# Reshaping a minibinder for acyl-CoA-binding domain-containing protein 5A

The target is acyl-CoA-binding domain-containing protein 5A, from Pancrustacea.

Target sequence: MKNEYDSNANLRYGAFRRSTMAGSSPQQQFDAAVQLIRGLPKDGPFQPSNDMKLRLYGFFKQATEGPCTQPAPSFWDVVGKAKWAAWKNLGDLPSEQAMTSYVDEIKQTSVGV

Starting binder: DDEEDIDALYDRMLYGEEELEEMQEELLNPMLDRVEAAGPSRASREFLEELKANEENFPPPIRRRIRRLLREQQ

Folding the sequences together gives this model.
Amino acid sequence: MKNEYDSNANLRYGAFRRSTMAGSSPQQQFDAAVQLIRGLPKDGPFQPSNDMKLRLYGFFKQATEGPCTQPAPSFWDVVGKAKWAAWKNLGDLPSEQAMTSYVDEIKQTSVGV
Amino acid sequence: DDEEDIDALYDRMLYGEEELEEMQEELLNPMLDRVEAAGPSRASREFLEELKANEENFPPPIRRRIRRLLREQQ
Repeated sequence: MKNEYDSNANLRYGAFRRSTMAGSSPQQQFDAAVQLIRGLPKDGPFQPSNDMKLRLYGFFKQATEGPCTQPAPSFWDVVGKAKWAAWKNLGDLPSEQAMTSYVDEIKQTSVGV
Repeated sequence: DDEEDIDALYDRMLYGEEELEEMQEELLNPMLDRVEAAGPSRASREFLEELKANEENFPPPIRRRIRRLLREQQ
């Protein structure tokens, strides 16, 4: 069980590491980072803080949909409002910079190791 | 569950039911702490009533706390 987790995480982390080598575009690095995060086990060693989850969400939305044009959710929808704010506060951040920022967040963690 | 429902996909990627409930508690409990510290008032009661009206969106510990604070508003 533990060996299977390590093996899968190492494979995805290896693909991510290769994408950050010279020559890869921000889009290629972003795509690899998204696939890494998408494949992480819920009960594995990567357990991001809520702040990190919100930052990743905001950068992901900016990278894929551009600046937020949606109105704020109701005050009682506290998770929705936090997600909305994480996206809205990026303003006009260009989508390639959002991709780079998403990748940089992943680089700053011990994902898969 | 389809590729175009980004919020559901991202919730599945990073949030399980326990993690979502934990995040709700981390965000709501400080708000409820401030209401509790302020004591009874019309503003506190209106805030709590709005939460109560939407309580199906919250985990049981939060629902119980909202109901208790509402009783203390009397």

Every structure and outcome here is a computed prediction, plausible but not verified by measurement.

## Nonpolar contacts and nearby glutamates

The starting binder serves as the first working design, the best so far, on which each variant is built. Here is how the Ile6Val swap in helix 1 fares: it is predicted to bind about the same. The binder's Ile6 rests against the target's Phe60, while the shorter valine finds no lasting contact, and binder Met13 also slips off target Ile37. Neither contact seems to matter much at this stage. Ile6 stays.

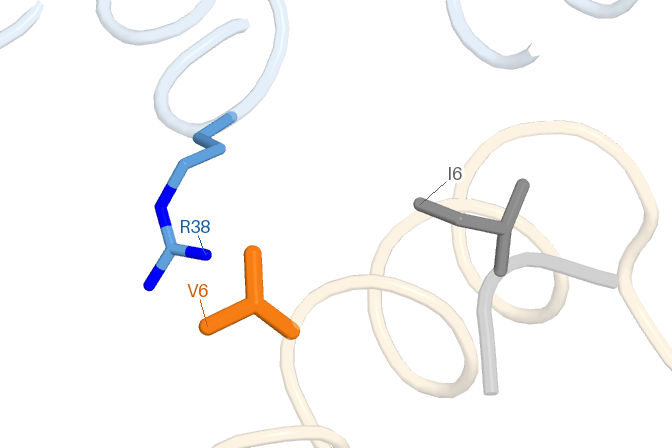
Ile6Val near target Arg38, with the old binder laid onto the new pose, the old side chain in gray, the new one in orange and the target's residues in blue. Throughout, dashed lines are the polar contacts of just the one model drawn; the description keeps to bonds found in a majority of the models.

Binding is next modelled for Leu28Gln in helix 2, and the swap hurts. The binder's Leu28 lies against the target's Val78, but with glutamine the binder cannot be placed reliably on the target. A polar amide is probably a poor partner for valine's hydrocarbon side chain, so leucine is kept.

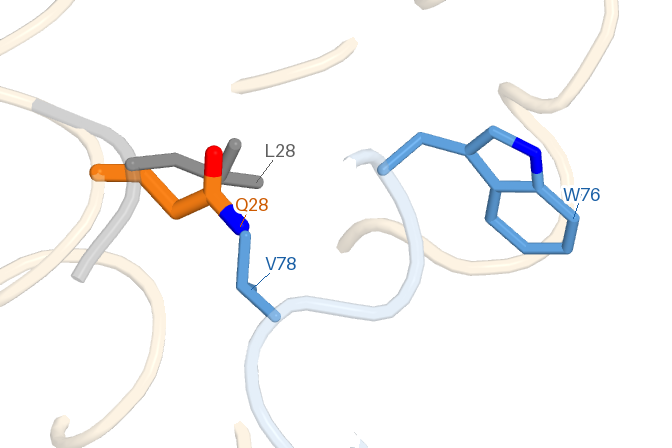
Leu28Gln beside target Trp76 and Val78, with the variant laid onto the earlier design's pose.

A variant carrying Leu14Trp and Met23Gln is built from the working design, and it is the weaker predicted binder. In helix 1, the binder's Leu14 touches the target's Lys53 and forms a backbone hydrogen bond with it. In helix 2, binder Met23 covers target Leu54 and Val79. The variant has no trustworthy bound arrangement. Tryptophan may be too bulky, or glutamine too polar for its neighbors, but the effects cannot be separated. Both swaps are dropped.

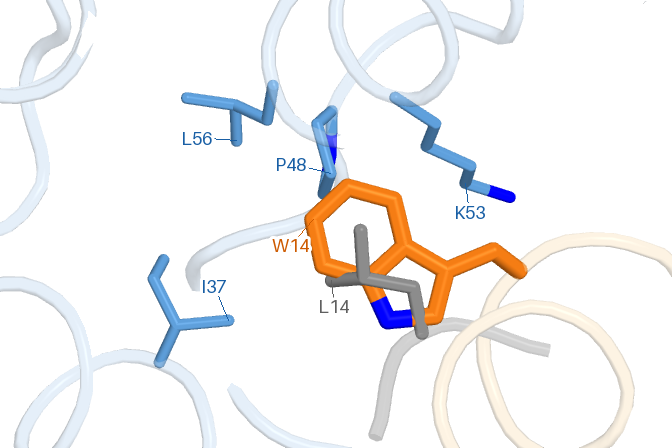
Leu14Trp among target Ile37, Pro48, Lys53 and Leu56.

Per the model, binding moves downward after Glu19Lys in helix 2 and Glu50Gln in helix 3. The binder's Glu19 grazes the target's Lys53, and its Glu50 leans on the target's Phe75. After the swaps, the binder's placement is too uncertain to read contacts from. A new lysine near target Lys53 could cause repulsion, though the glutamine may share the blame. Both glutamates remain.

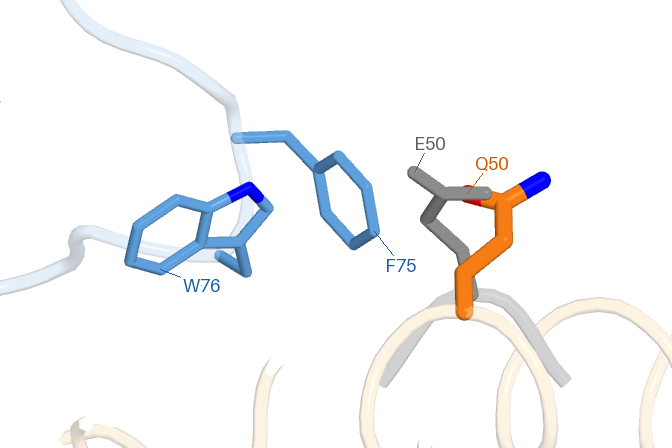
Glu50Gln beside target Phe75 and Trp76.

## Around the target's Asn50 and Trp76

With Glu26Tyr in place in helix 2, the binder is predicted to outperform the working design. Glutamate offers just a hydrogen bond to the target's Asn50. Tyrosine lies across target Asn50 and Asp51 and hydrogen-bonds to the aspartate. Elsewhere, binder Leu27 gains contact with target Ala82, while binder Leu14 loses its backbone bond to target Lys53. Tyrosine likely suits this spot because it adds a broad ring and replaces a negative charge near an aspartate with a hydrogen-bond donor. The swap is carried forward.

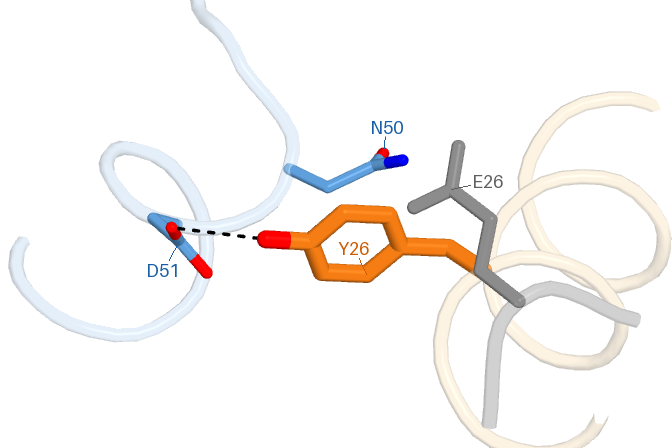
Glu26Tyr with target Asn50 and Asp51.

Against the working design, Glu22Arg is predicted to give a poorer binder. Both side chains at this helix 2 position only skim the target's Asn50, and the variant even gains a salt bridge between binder Glu19 and target Lys53. The contacts do not explain the decline. Glu22 is retained.

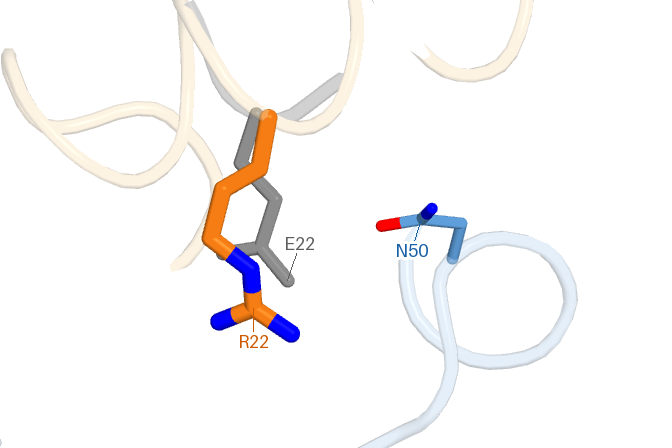
Glu22Arg near target Asn50.

For the variant combining Leu20Val and Asn54His, the prediction is better binding. In helix 2, shortening binder Leu20 to valine leaves only a glancing touch on the target's Val79. In helix 3, histidine keeps the asparagine's contact with target Trp76 and adds a hydrogen bond to it. A ring that can both pack and hydrogen-bond is a plausible source of the gain, but neither swap is tested alone. Both enter the working design.

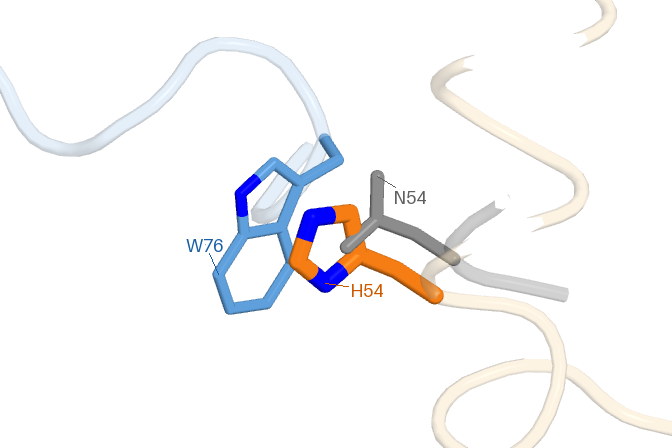
Asn54His beside target Trp76.

## Helix 1, the target's Leu40–Phe46 loop and outlying contacts

Met13Arg in helix 1 is evaluated next, and it helps predicted binding. The methionine sits on the target's Ile37 and Arg38 and has a backbone hydrogen bond to target Lys42. Arginine instead lies along that lysine and hydrogen-bonds to the backbone of target Leu40 and Pro41, while binder Leu14 picks up target Ile37. Loops often leave backbone carbonyls exposed, and arginine's long side chain, tipped with hydrogen-bond donors, appears well suited to reach them. Arg13 is adopted.

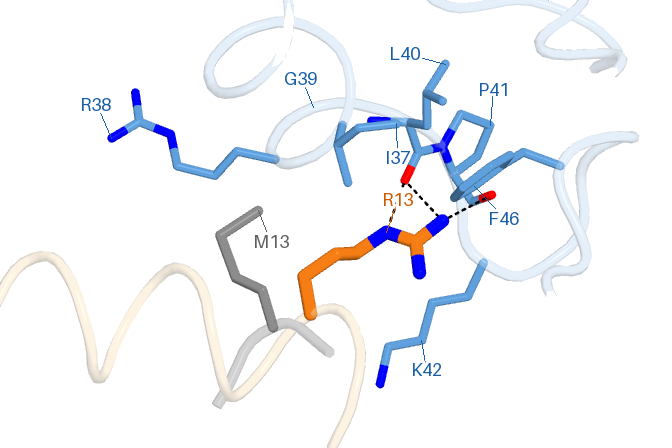
Met13Arg with the target's Ile37 through Lys42 and Phe46.

Built from this working design, the variant with Leu14Ile and Glu50Met is by far the weaker predicted binder. Binder position 14 shifts from the target's Ile37 to its Lys53, while methionine at binder position 50 touches target Phe75 as glutamate does. The binder's Arg13 loses its hold on target Leu40, Pro41 and Lys42, bonding to the backbone of target Arg38 instead. Isoleucine branches close to the backbone and may unsettle the neighboring arginine, although a contribution from methionine cannot be excluded. Neither swap is kept.

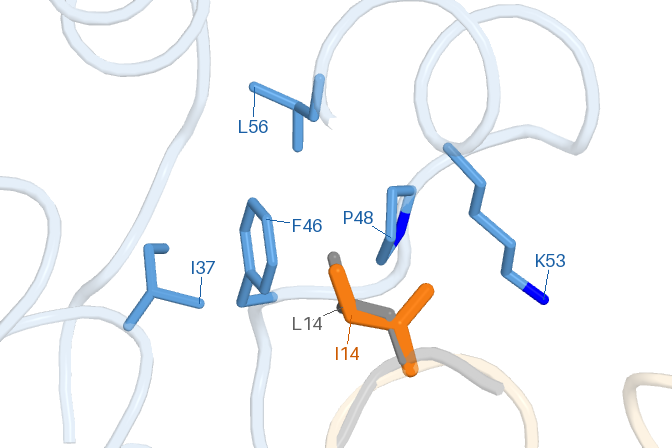
Leu14Ile among target Ile37, Phe46, Pro48, Lys53 and Leu56.

After Asp7Glu and Tyr10Leu, both in helix 1, computed binding moves upward. The longer glutamate preserves the salt bridge to the target's Lys61 and adds packing against target Phe60 and Lys61, though it remains near the like charge of target Glu65. Leucine gives up tyrosine's packing and hydrogen bond with target Tyr102, keeps target Val34 and Phe60, and adds target Ile37 and Arg38. Binder Ile6 also settles against target Val34, Arg38 and Phe60. Together the swaps seem to seat the helix more snugly, which may outweigh the lost hydrogen bond. The pair is carried forward.

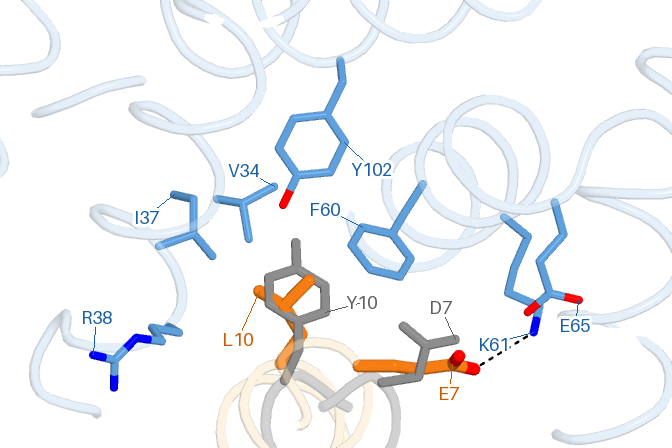
Tyr10Leu and Asp7Glu with target Val34, Ile37, Arg38, Phe60, Lys61, Glu65 and Tyr102.

With Leu9Ala in helix 1 and Glu50Arg in helix 3, the binder is expected to roughly match the working design. Alanine still reaches the target's Arg38, and the new arginine still lies on the target's Phe75. Binder His54 gains target Phe75, but contacts lapse between binder Ile6 and target Val34, binder Phe47 and target Phe75, and binder Leu51 and target Trp76. Both positions look tolerant, unless the swaps offset each other. The working design is unchanged.

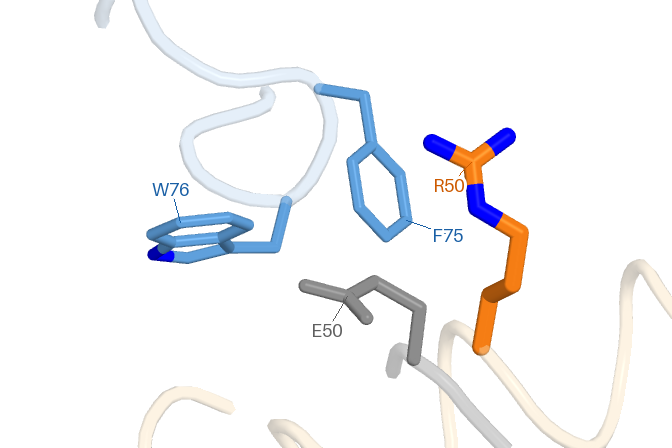
Glu50Arg beside target Phe75 and Trp76.

Compared with the working design, Arg13Ile together with Tyr26Glu is predicted to leave a far poorer binder. Isoleucine still touches the target's Arg38, but its side chain cannot make the hydrogen bonds that arginine now forms with the backbone of target Leu40, Pro41 and Phe46. Glutamate returns to a hydrogen bond with target Asn50 and abandons target Asp51. Binder Ile6 and Leu10 lose some packing too. Each swap removes a residue that helped on its own, so both probably contribute. They are discarded.

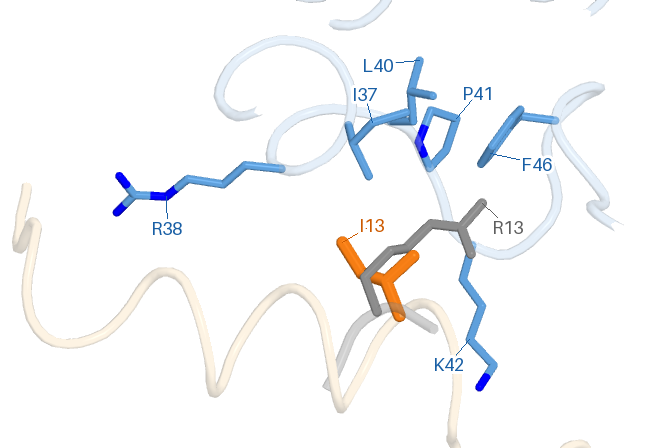
Arg13Ile with target Ile37, Arg38, Leu40, Pro41, Lys42 and Phe46.

As for Arg13Leu with Phe58Ile, the modelled binding is far worse. Leucine loses arginine's grip on the target loop and merely brushes the target's Ile37. Binder Leu10 comes away from target Val34 and Arg38, and binder Leu14 from target Ile37. In the loop after helix 3, binder Phe58 has only a faint contact with target Trp76, and isoleucine makes no stable one. The larger disruption around position 13 makes it the likelier cause, though the pairing leaves this open. Neither swap is taken up.

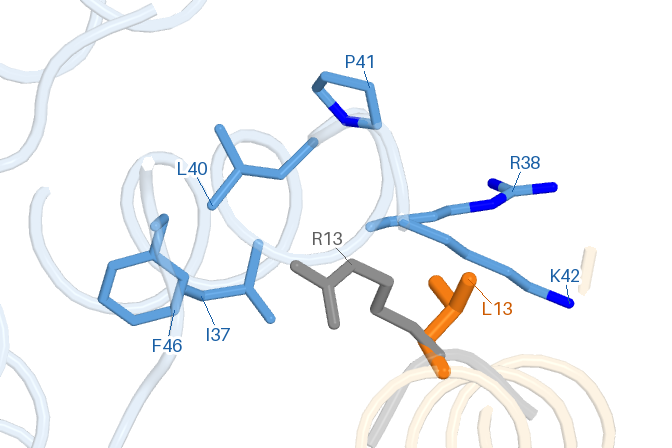
Arg13Leu with target Ile37, Arg38, Leu40, Pro41, Lys42 and Phe46.

## Along the target's Phe75–Lys83 stretch and back to the loop

Leu27Ile in helix 2 is evaluated alone, and it neither helps nor hurts predicted binding. Isoleucine keeps leucine's contacts with the target's Val78 and Val79 but misses target Ala82. Covering the valines with a nonpolar side chain appears to be enough. Leu27 stays.

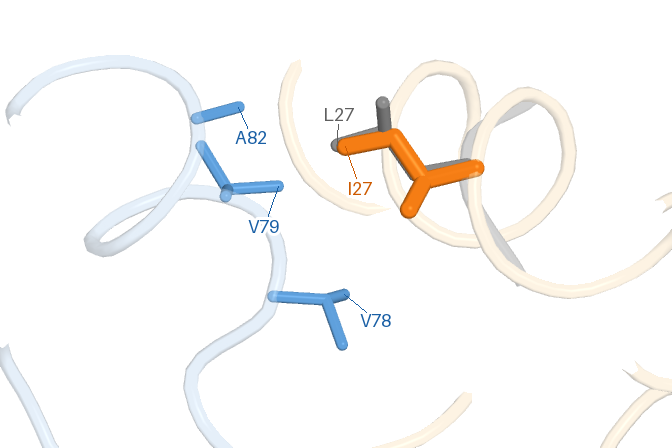
Leu27Ile against target Val78, Val79 and Ala82.

The Arg13Asn variant, made from the working design, is computed to be the weaker binder. Asparagine hydrogen-bonds to the backbone of the target's Ile37 and Arg38, in place of arginine's bonds to target Leu40, Pro41 and Phe46. Binder Arg12 loses its backbone bond to target Lys42, and binder Ile6 lifts off target Val34 and Arg38. This lone swap suggests that hydrogen bonding is not sufficient here, and that arginine's reach, and perhaps its charge, matters too. Arg13 is retained.

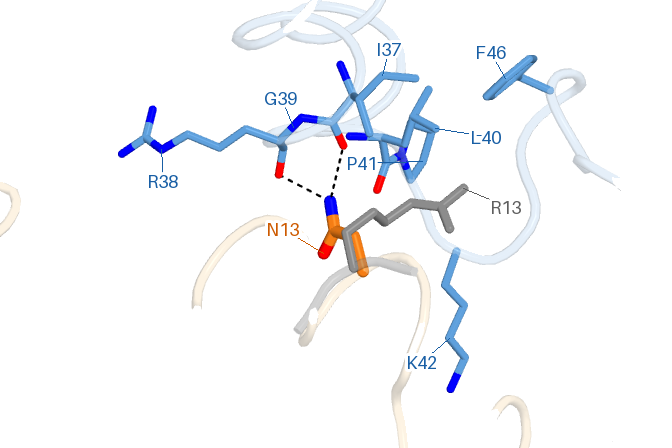
Arg13Asn with the target's Ile37 through Lys42 and Phe46.

Per the model, binding holds about level after Tyr15Phe and Glu22Asn. The binder's Tyr15, in the loop between helices 1 and 2, hydrogen-bonds to the backbone of target Lys53 and Leu54. Phenylalanine forfeits those bonds, keeps the packing against target Lys53, Val79 and Lys83, and extends it to target Leu54 and Tyr57. In helix 2, the new asparagine turns a marginal contact with target Asn50 into a hydrogen bond. Binder Leu14 gains target Lys53 and Leu56, while binder Arg13 loses target Arg38. Gains and losses may simply balance, and the swaps are not kept.

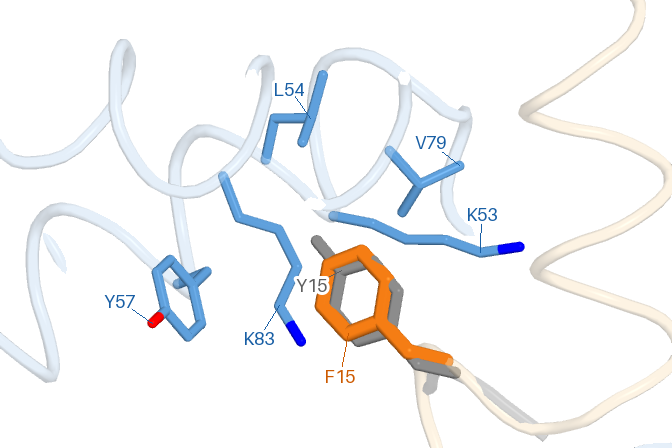
Tyr15Phe among target Lys53, Leu54, Tyr57, Val79 and Lys83.

With Gln24Arg in helix 2 and Glu50Gln in helix 3, the binder is predicted to underperform the working design. The swapped positions keep their respective partners, the target's Val78 and Phe75. However, binder Phe47 leaves target Phe75, and target Trp76 loses both its contact with binder Leu51 and its hydrogen bond with binder His54. New contacts, from binder Tyr15 to target Tyr57 and binder His54 to target Phe75, apparently do not compensate. A looser helix 3 is an incomplete explanation, since similar packing losses are tolerated in the variant with Glu50Arg. Both swaps are dropped.

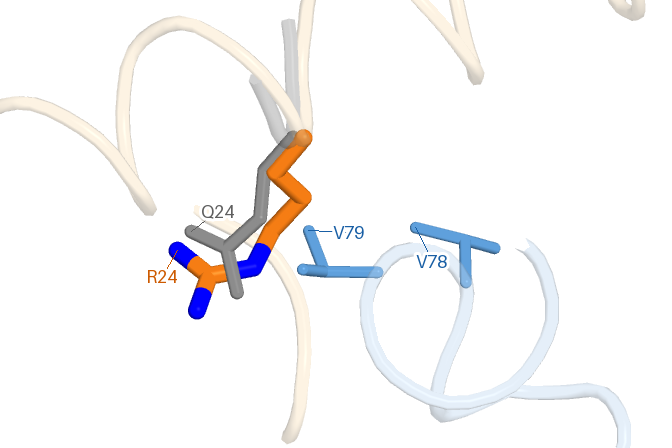
Gln24Arg beside target Val78 and Val79.

Against the working design, Leu28Phe with Phe58Tyr is predicted to leave binding essentially unchanged. Phenylalanine takes over leucine's contact with the target's Val78, and tyrosine converts a faint touch on target Trp76 into a hydrogen bond to its backbone. Binder Glu50 gains target Trp76, while binder Gln24 loses target Val78. Alongside Leu28Gln, this suggests that nonpolar character matters more than exact shape at binder position 28. The working design stands.

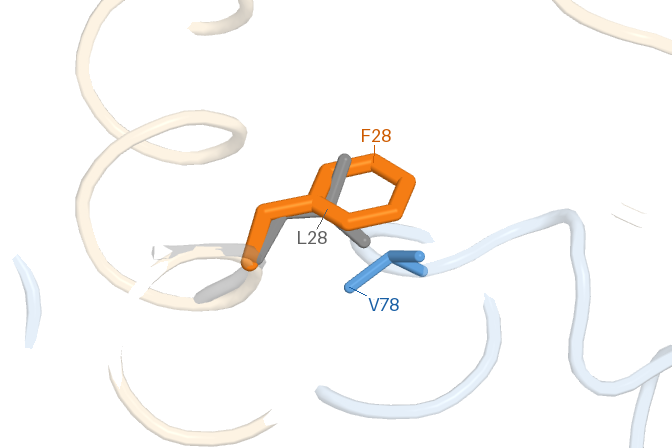
Leu28Phe against target Val78.

Here is how the variant with Asp11Ser and His54Tyr fares: it is expected to bind about the same. In helix 1, serine gives up the aspartate's salt bridge to the target's Lys83 and finds no consistent partner. In helix 3, tyrosine spans target Phe75 and Trp76 but lacks histidine's hydrogen bond. Binder Phe47 also loses target Phe75, and binder Leu51 loses target Trp76. The salt bridge may be worth little, or the larger ring may make up for the losses. Neither swap is adopted.

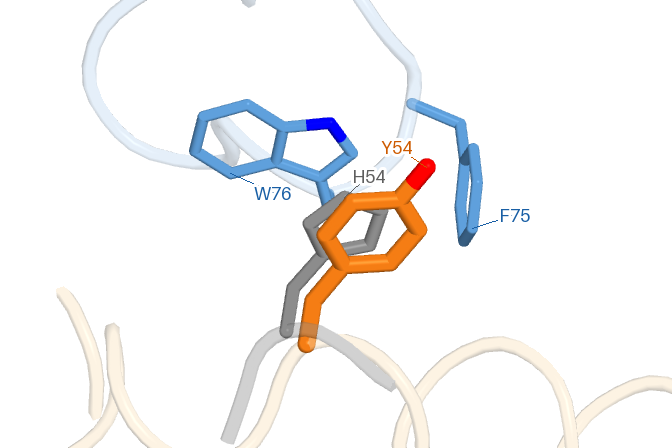
His54Tyr beside target Phe75 and Trp76.

## The whole interface

The best design overall carries Asp7Glu, Tyr10Leu, Met13Arg, Leu20Val, Glu26Tyr and Asn54His. It is predicted to bind far better than the starting binder, and its interface is modelled with confidence.

Final binder: DDEEDIEALLDRRLYGEEEVEEMQEYLLNPMLDRVEAAGPSRASREFLEELKAHEENFPPPIRRRIRRLLREQQ

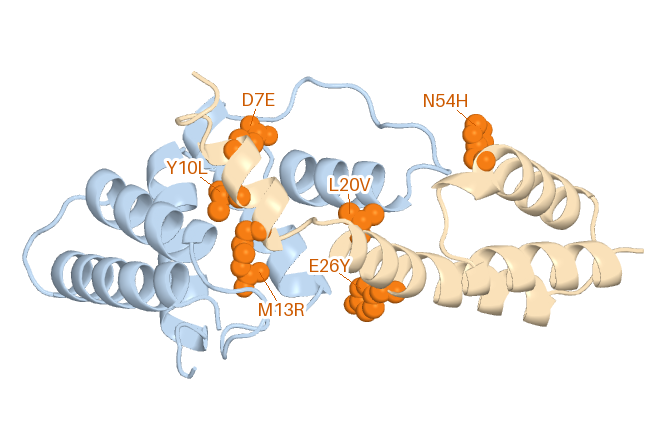
The whole final complex, with the target in pale blue, the binder in pale orange and the side chains that differ from the start as orange spheres.

The predictions most clearly favor arginine at binder position 13, reaching the backbone of the target's Leu40–Phe46 loop, and tyrosine at binder position 26, covering target Asn50 and hydrogen-bonding to target Asp51. Each is supported by a swap made alone. With evidence only from pairs, they also favor binder Glu7 with Leu10, against the target surface around Val34, Phe60 and Lys61, and binder Val20 with His54, the histidine meeting target Trp76.

Nonpolar side chains are favored over the target's Val78 and Val79, with some freedom of shape at binder positions 27 and 28. Binder Met23 and an aromatic ring at position 15 cover the adjoining surface, while binder Phe47 and Leu51 meet target Phe75 and Trp76. Binder positions 6, 9 and 11 appear more forgiving in the variants tried.

The predictions argue against short or purely nonpolar side chains at binder position 13, glutamate at 26, glutamine at 28 and arginine at 22. They also favor leaving binder Leu14 alone, though its replacements are seen only alongside other swaps.